# Tuning a nanobody against a peptidyl-prolyl isomerase

The target is a peptidyl-prolyl cis-trans isomerase from Candidatus Kaiserbacteria.

Target sequence: MATYERDALKAEGFHIRDVRYGKGKEAMSRSEVAMHYTLETISGTMIRDTRAAGDEPYAFTIGAGNTIPGMSIGMLGMREGGVRTLVIPPQYAYGDKVTTGIPKGEAMVFTVSLISVK

Starting nanobody, numbered sequentially along the chain: QVQLQESGGGLVQPGGSLRLSCAASGSTISDYVMGWYRQDPGKGRELVALILLRGSTYYAGSVKGRFTISRDNAKNTVYLEMSSLKPEDTAVYYCNARRYKSPFSADNFWGQGTQVTVSS

Here is the predicted structure of the unmutated complex.
């Protein structure tokens, strides 16, 4: 993702931070990916942790299906084995009416571990 | 439930322009994340453009600077203005409406598609 694209997203409160760069295949539009993730509030309250829950990695196709726009956009350019934190403001998710344990109008904080890219 | 109907596709020469329209009925488009997708034969649908609930837009890298998504809530219609068209833009273009229930669960509604062919 080009620097100007991240700057434009940042201006809307959408932050993308690579915690660890992966060395594997790059996730692009139409890539079939599998991931573990955590979802937290801005203050750090854990809402969901797929590893702690014993889940299989969550599989989906980037840019398709049922994933919120912020997830699909935020995962572009990740590589297999990477870890990325996404601060997704409401307009890139459910809008102002998000109610999944995140306070109304507050951003979602996802930390994504990209397990596989096909 | 929302119903979507695309129009405006056709045959155009390289470098030409087209405007696609997506008329919605049954629900107001202001409640949905609206998008345009395209599909080549034998491939899955590719995201082209999104217009988010508050009007922010996102474009695939292959079309950024050439395509513009917009919506007119009064007409309950979404548009894709395409310029500087290339043969690789040839595809069936689909309008999509999504209303999310959770980060990974949404109601998805699709139009029937409109063919865009860029050829000399």
């Amino acid at each position: 993702m080009a620097t100007y694209e991240r700057d434009a997203l940042k201006a809307e409160g959408f932050h993308i931070r690579d915690v660890r760069y992966g060395k594997g295949k790059e996730a692009m539009s139409r890539s079939e990916v599998a991931m573990h993730y955590t979802l937290e509030t801005i203050s750090g309250t854990m809402i969901r942790d797929t590893r702690a829950a014993g889940d299989e990695p969550y599989a989906f196709t980037i840019g398709a299906g049922n994933t919120i726009p912020g997830m699909s956009i935020g995962m572009l350019g990740m590589r297999e084995g990477g870890v990325r934190t996404l601060v997704i403001p409401p307009q890139y998710a459910y809008g102002d009416k998000v109610t999944t344990g995140i306070p109304k109008g507050e951003a979602m904080v996802f930390t994504v571990s990209l397990i596989s890219v096909k | 439930q929302v119903q979507l109907q695309e129009s405006g596709g056709g045959l155009v020469q390289p470098g030409g322009s087209l405007r696609l329209s997506c008329a919605a009925s049954g629900s107001t488009i202001s409640d949905y994340v609206m998008g345009w997708y395209r599909q080549d034969p034998g491939k899955g649908r590719e995201l082209v453009a999104l217009i988010l609930l508050r009007g922010s837009t996102y474009y695939a890298g292959s079309v950024k600077g050439r395509f513009t998504i917009s919506r007119d809530n009064a007409k309950n219609t979404v548009y894709l203005e395409m310029s500087s068209l290339k043969p690789e833009d040839t595809a069936v273009y689909y309008c999509n409406a999504r209303r999310y229930k959770s980060p990974f669960s949404a109601d998805n509604f699709w139009g029937q598609g409109t063919q865009v062919t860029v050829s000399s």

All structures here are predicted, and every verdict on binding is computed from their interfaces rather than measured.

## Round 1: L53F and S102G

Predicted affinity goes up with L53F and S102G. In CDR2, L53 rests against target Y94, while the broader phenylalanine also covers target G95. Position 102 in CDR3 only grazes the target either way. The ring is the likelier contributor, since a flat face suits the exposed backbone of a glycine. The pair becomes the reference, the design to beat.

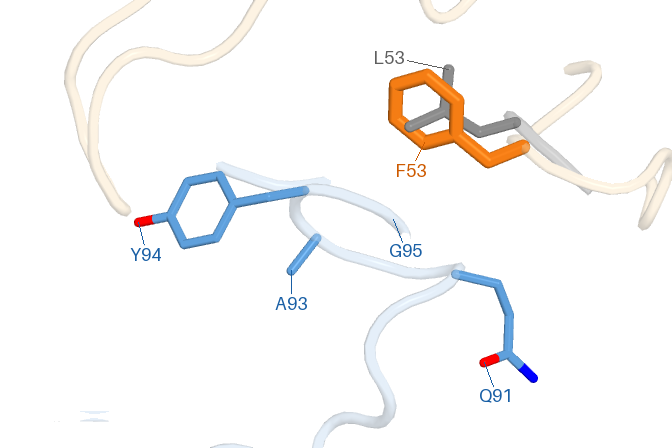
L53F beside target Q91, A93, Y94 and G95, with the old side chain gray, the new one orange and the target's residues blue. These views use one predicted model apiece and draw its polar contacts as dashes; some don't hold up in repeat predictions, and the text doesn't count them.

## Round 2: V33I, R98M and Y100F

V33I, R98M and Y100F are likely an improvement. In CDR1, isoleucine settles onto target P69, which valine only brushes. In CDR3, M98 and F100 give up hydrogen bonds to the backbone of target G65 and T67 but keep their packing. The framework also gains contacts with target G63 to G65. Nonpolar side chains seem to suit this loop, though no single swap can take the credit. All three carry forward.

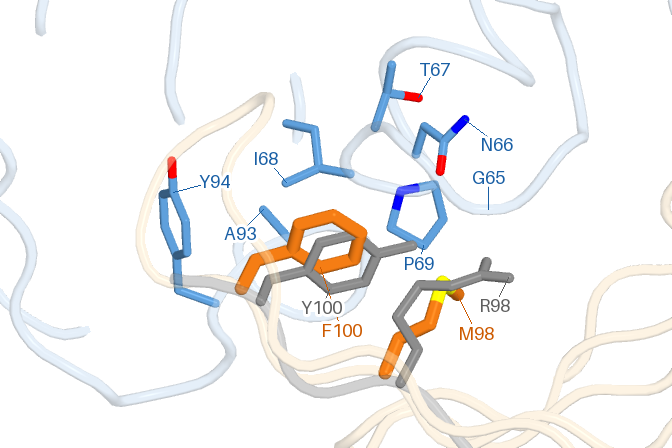
Y100F and R98M along the target stretch from G65 to P69, with Y94.

## Round 3: F53M

By the model's reckoning, the F53M variant is a weaker binder than the reference. Phenylalanine lies across target Q91, Y94 and G95, whereas methionine hardly reaches Y94. Both are hydrophobic, so this lone swap suggests that the ring's shape matters. F53 stays.

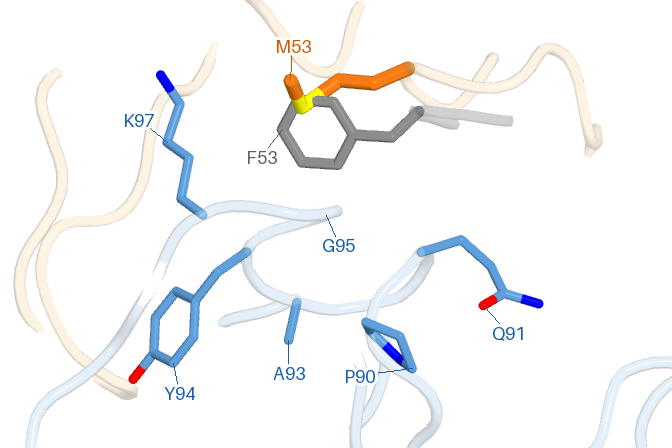
F53M next to target Q91, Y94 and G95.

## Round 4: S56H and K101T

With S56H and K101T, computed affinity rises. In CDR2, serine's hydrogen bond to target E12 gives way to histidine packing against both E12 and Q91. Position 101 in CDR3 stays at the fringe, near target Y94. Nearby, binder F53 gains a backbone hydrogen bond with target Q91, so a snugger CDR2 may explain the result. Both swaps join the reference.

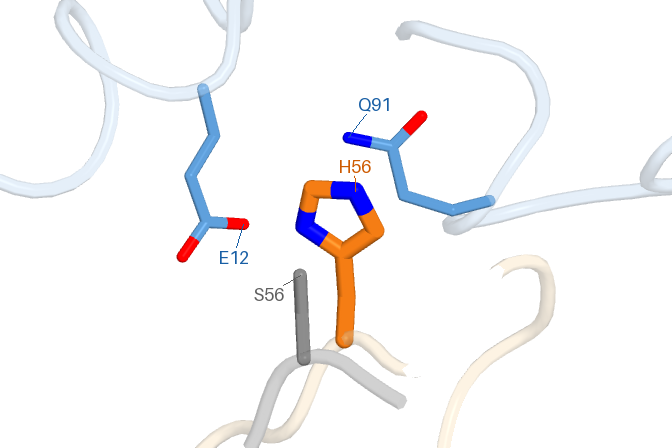
S56H with target E12 and Q91.

## Round 5: Y58F and T101P

Y58F with T101P is likely a major setback. Binder position 58, in CDR2, packs against target I73 with or without its hydroxyl, and position 101 still makes little contact. Yet binder F53 loses its packing and hydrogen bond with target Q91. The missing hydroxyl or a proline-stiffened CDR3 could be responsible. Neither swap is kept.

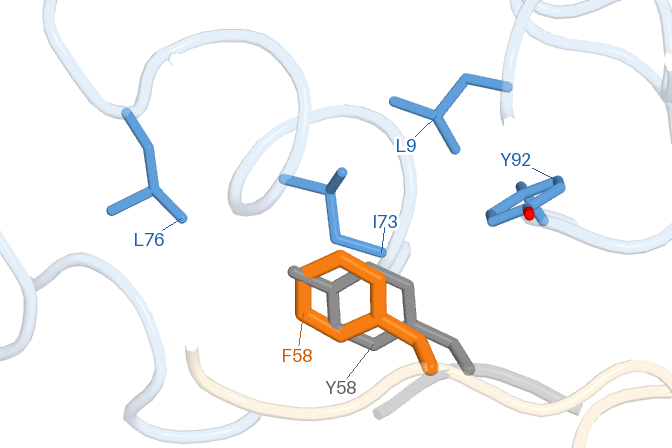
Y58F among target L9, I73, L76 and Y92.

## Round 6: F53Q, H56Q and P103I

The model rates F53Q, H56Q and P103I together far below the reference. Q53 surrenders the ring's spread over target Q91 and A93 to G95, and Q56 no longer reaches target E12. In CDR3, I103 trades proline's backbone hydrogen bond with target I68 for one with Y94, and shifts from target F110 toward Y37, L39 and R48. Losing the ring at 53 probably contributes, as in round 3. The set is dropped.

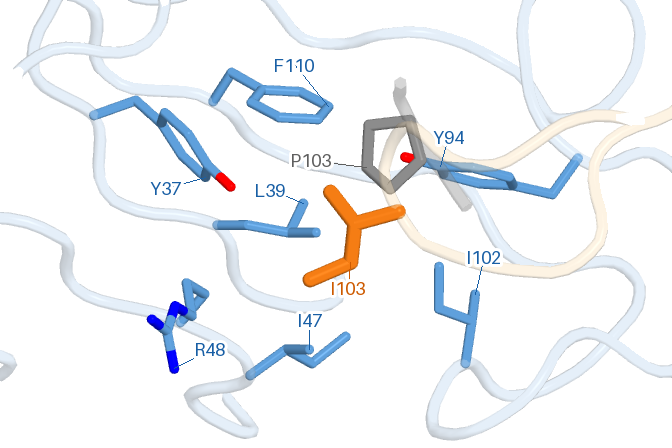
P103I near target Y37, L39, R48, Y94 and F110.

## Round 7: A106G

A106G raises the predicted affinity. Neither residue makes a lasting target contact from this CDR3 position, so direct contacts don't explain it. Elsewhere, binder Y37, R45 and M98 gain packing on target G63, A64 and T67 respectively, while binder F100 slips off target P69 and Y94. Glycine's flexible backbone may let the loop settle differently. This is the new reference.

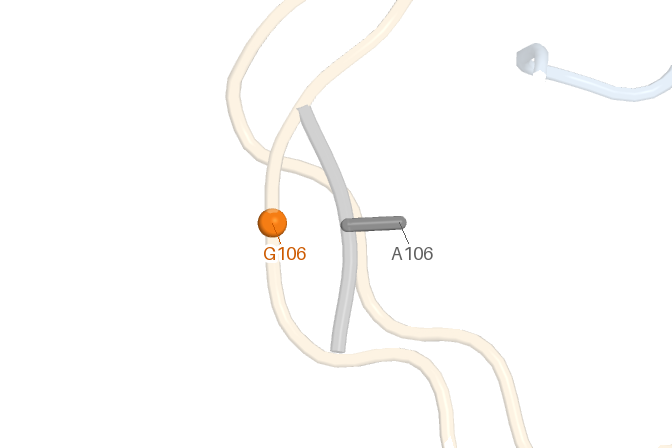
A106G, with no target residue close enough to draw.

## Round 8: G102A

G102A is likely a wash. In the reference, G102 makes a backbone hydrogen bond to target Y94, while alanine merely skims target I68 and Y94. That bond appears dispensable, and the methyl group brings no evident benefit. Glycine stays.

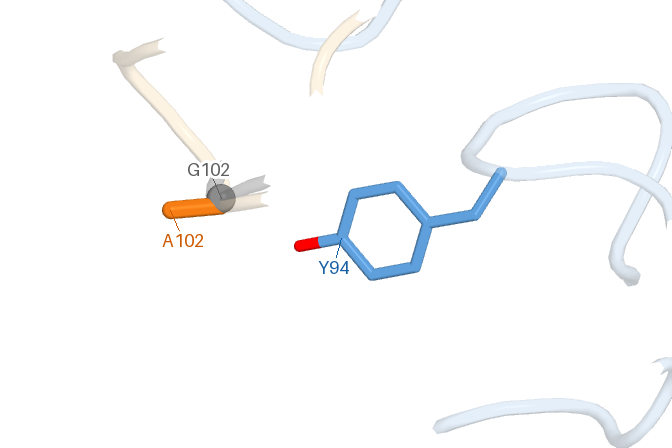
G102A beside target Y94.

## Round 9: L50F and L52D

As modelled, L50F with L52D makes a much weaker binder. In CDR2, F50 keeps leucine's contact with target P69 and adds Y92. But D52 abandons leucine's packing on target P69, Q91 and Y92, and neighboring F53 loses its hold on target Q91. A carboxylate facing proline and tyrosine rings is a plausible cause, though the swaps are not tested apart. Both leucines remain.

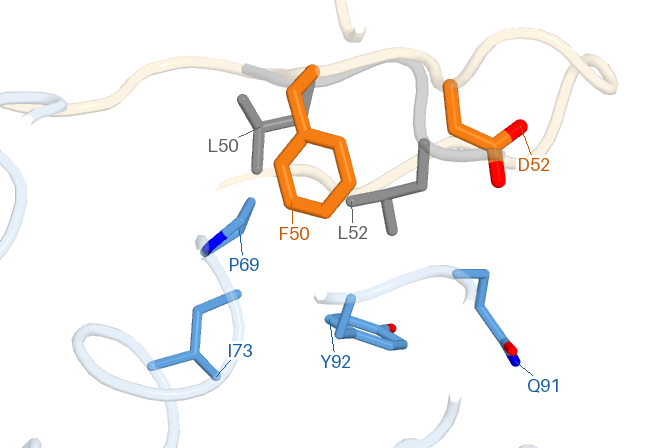
L50F and L52D with target P69, I73, Q91 and Y92.

## Round 10: F53L and H56S

Predicted affinity falls with F53L and H56S, which restore two starting residues. Leucine still touches target Q91 and Y94 but loses A93, G95 and the backbone hydrogen bond with Q91. Serine recovers its hydrogen bond to target E12 at the cost of histidine's packing. Ring coverage seems worth more here than that polar contact, and the reference stands.

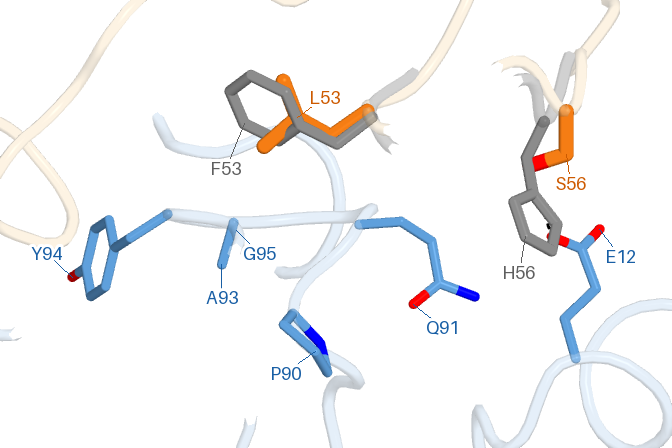
F53L and H56S near target E12, Q91, A93, Y94 and G95.

## Round 11: L50Q, P103R and F104L

L50Q, P103R and F104L likely amount to a large setback. Q50 still meets target P69. R103 brings a positive charge close to target R48, which should be repulsive. At 104 in CDR3, phenylalanine nestles among target M35, Y37, Y58, F60, T67 and M71; leucine picks up I68 and F110 but leaves M35 and F60. Either CDR3 change could be costly, and none of the swaps is kept.

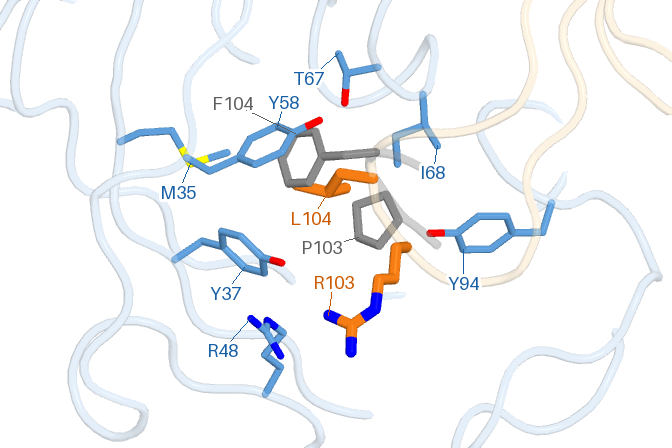
F104L and P103R among target M35, Y37, R48, Y58, T67, I68 and Y94.

## Round 12: R54F and G102T

By the model's reckoning, R54F with G102T binds about as well as the reference. In CDR2, arginine's salt bridge to target D96 is replaced by phenylalanine packing across target P90, Q91, G95 and D96. T102, like alanine earlier, loses the hydrogen bond to target Y94. The added packing may offset the lost charge pair. The reference is unchanged.

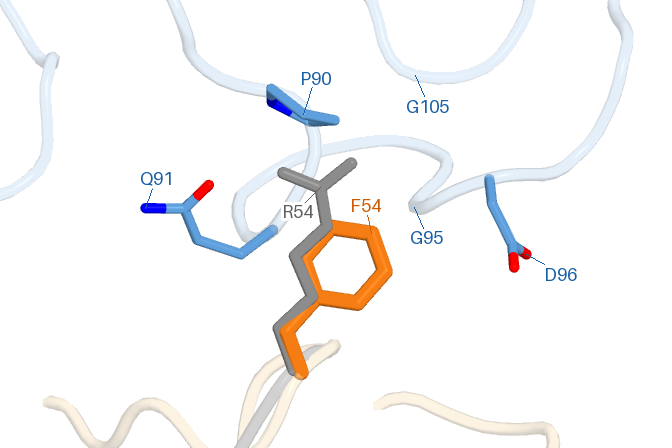
R54F by target P90, Q91, G95 and D96.

## Round 13: F53L and F104L

Computed affinity drops sharply with F53L and F104L. This time L53 retains most of the ring's contacts, missing only target A93. L104 keeps target Y58, F60 and T67 but loses M35, Y37 and M71. The drop is steeper than in round 10, which also includes F53L, suggesting that leucine underfills this aromatic and methionine-lined pocket. Both phenylalanines stay.

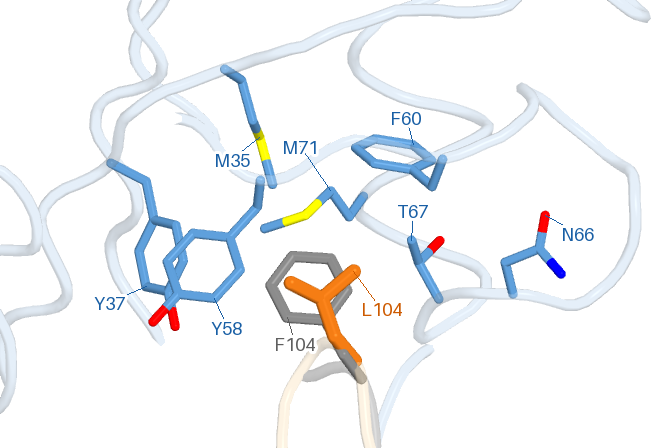
F104L with target M35, Y37, Y58, F60, T67 and M71.

## Round 14: Y58D and P103V

Y58D and P103V together are likely a severe setback. Binder D58 leaves target I73, instead touching target Y4 and hydrogen bonding to Y92. V103 keeps proline's contacts and adds target Y37, M71 and Y94. Meanwhile, binder L52 and F53 lose contacts, so suspicion falls more on the aspartate in CDR2. The pair is discarded.

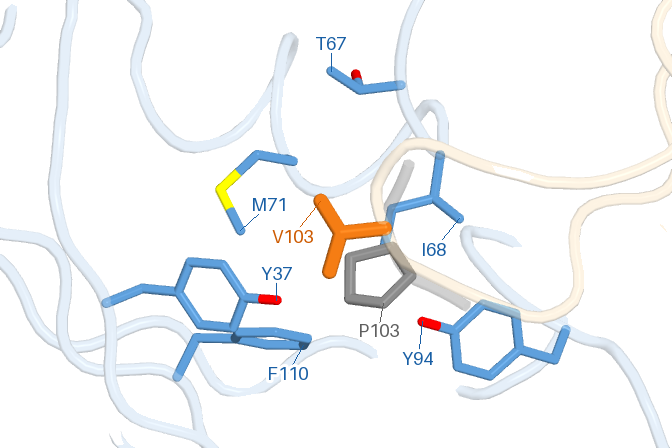
P103V among target Y37, I68, M71, Y94 and F110.

## Round 15: F53W and R54K

The model puts F53W with R54K level with the reference. Tryptophan covers much the same surface as phenylalanine and hydrogen bonds to the backbone of target A93. Lysine preserves the salt bridge to target D96 but loses the packing on P90. Keeping the ring and the charge appears sufficient, though with no gain the reference holds.

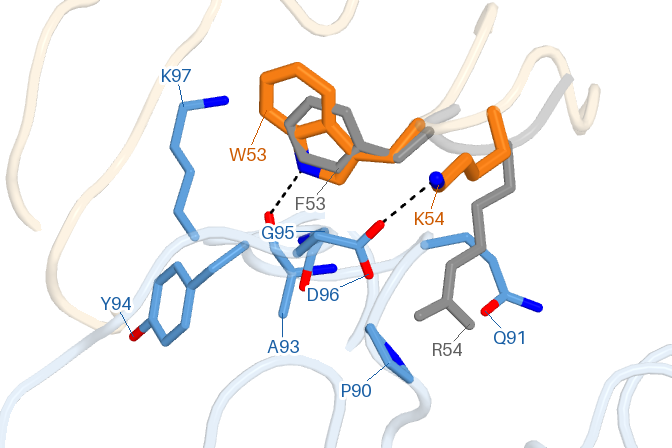
F53W and R54K along target P90, Q91 and A93 to K97.

## Round 16: Y58A and N108T

Predicted affinity is far lower with Y58A and N108T. Alanine at binder position 58 is too short to reach target I73. In CDR3, threonine loses asparagine's hydrogen bond to the backbone of target G65. Framework contacts with target A64 and S29 also disappear. Either swap could be loosening the fit, and neither is adopted.

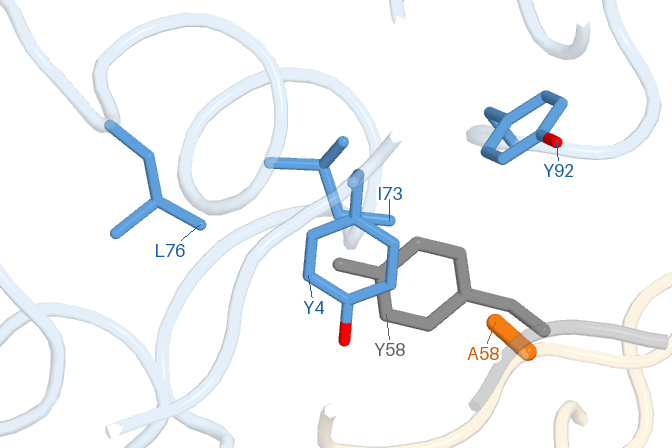
Y58A near target Y4, I73, L76 and Y92.

## What this target wants

The best design is the round 7 reference, carrying V33I, L53F, S56H, R98M, Y100F, K101T, S102G and A106G. It is predicted to bind far better than the start, with a confidently modelled interface.

Final sequence: QVQLQESGGGLVQPGGSLRLSCAASGSTISDYIMGWYRQDPGKGRELVALILFRGHTYYAGSVKGRFTISRDNAKNTVYLEMSSLKPEDTAVYYCNAMRFTGPFSGDNFWGQGTQVTVSS

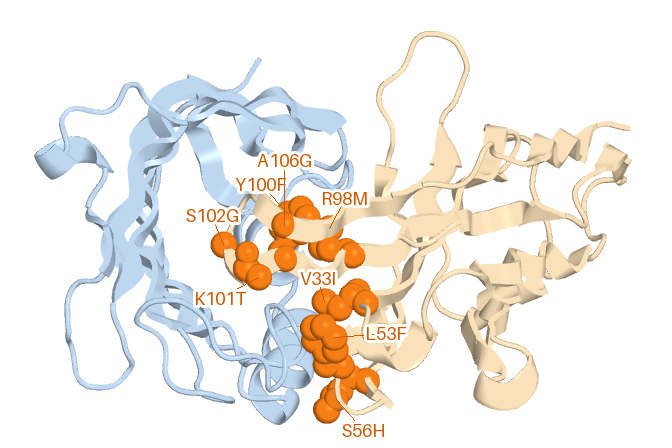
The final complex, with the target pale blue, the binder pale orange and side chains that differ from the start as orange spheres.

In CDR2, the predictions favor an aromatic ring at 53 over target Q91 to G95, with histidine at 56 against target E12 and Q91. They also favor nonpolar cover for target P69, supplied by binder I33, L50 and L52. Binder Y58 looks worth keeping against target I73: every variant replacing it scores far worse, although each carries another swap too.

In CDR3, they favor phenylalanine at 104 in the target's hydrophobic pocket, proline at 103, and glycine at 106. Nonpolar M98 and F100 line the target loop from G65 to P69, and binder N108 hydrogen bonds to its backbone. The framework helps as well, with binder Y37, R45 and L47 against target G63 to G65, and binder D40 and E46 forming salt bridges to target R30.

Binder positions 54 and 102 appear tolerant. The predictions argue against non-aromatic residues at 53 and, less directly, against a smaller side chain at 104, aspartate at 52 or 58, and a positive charge at 103 near target R48.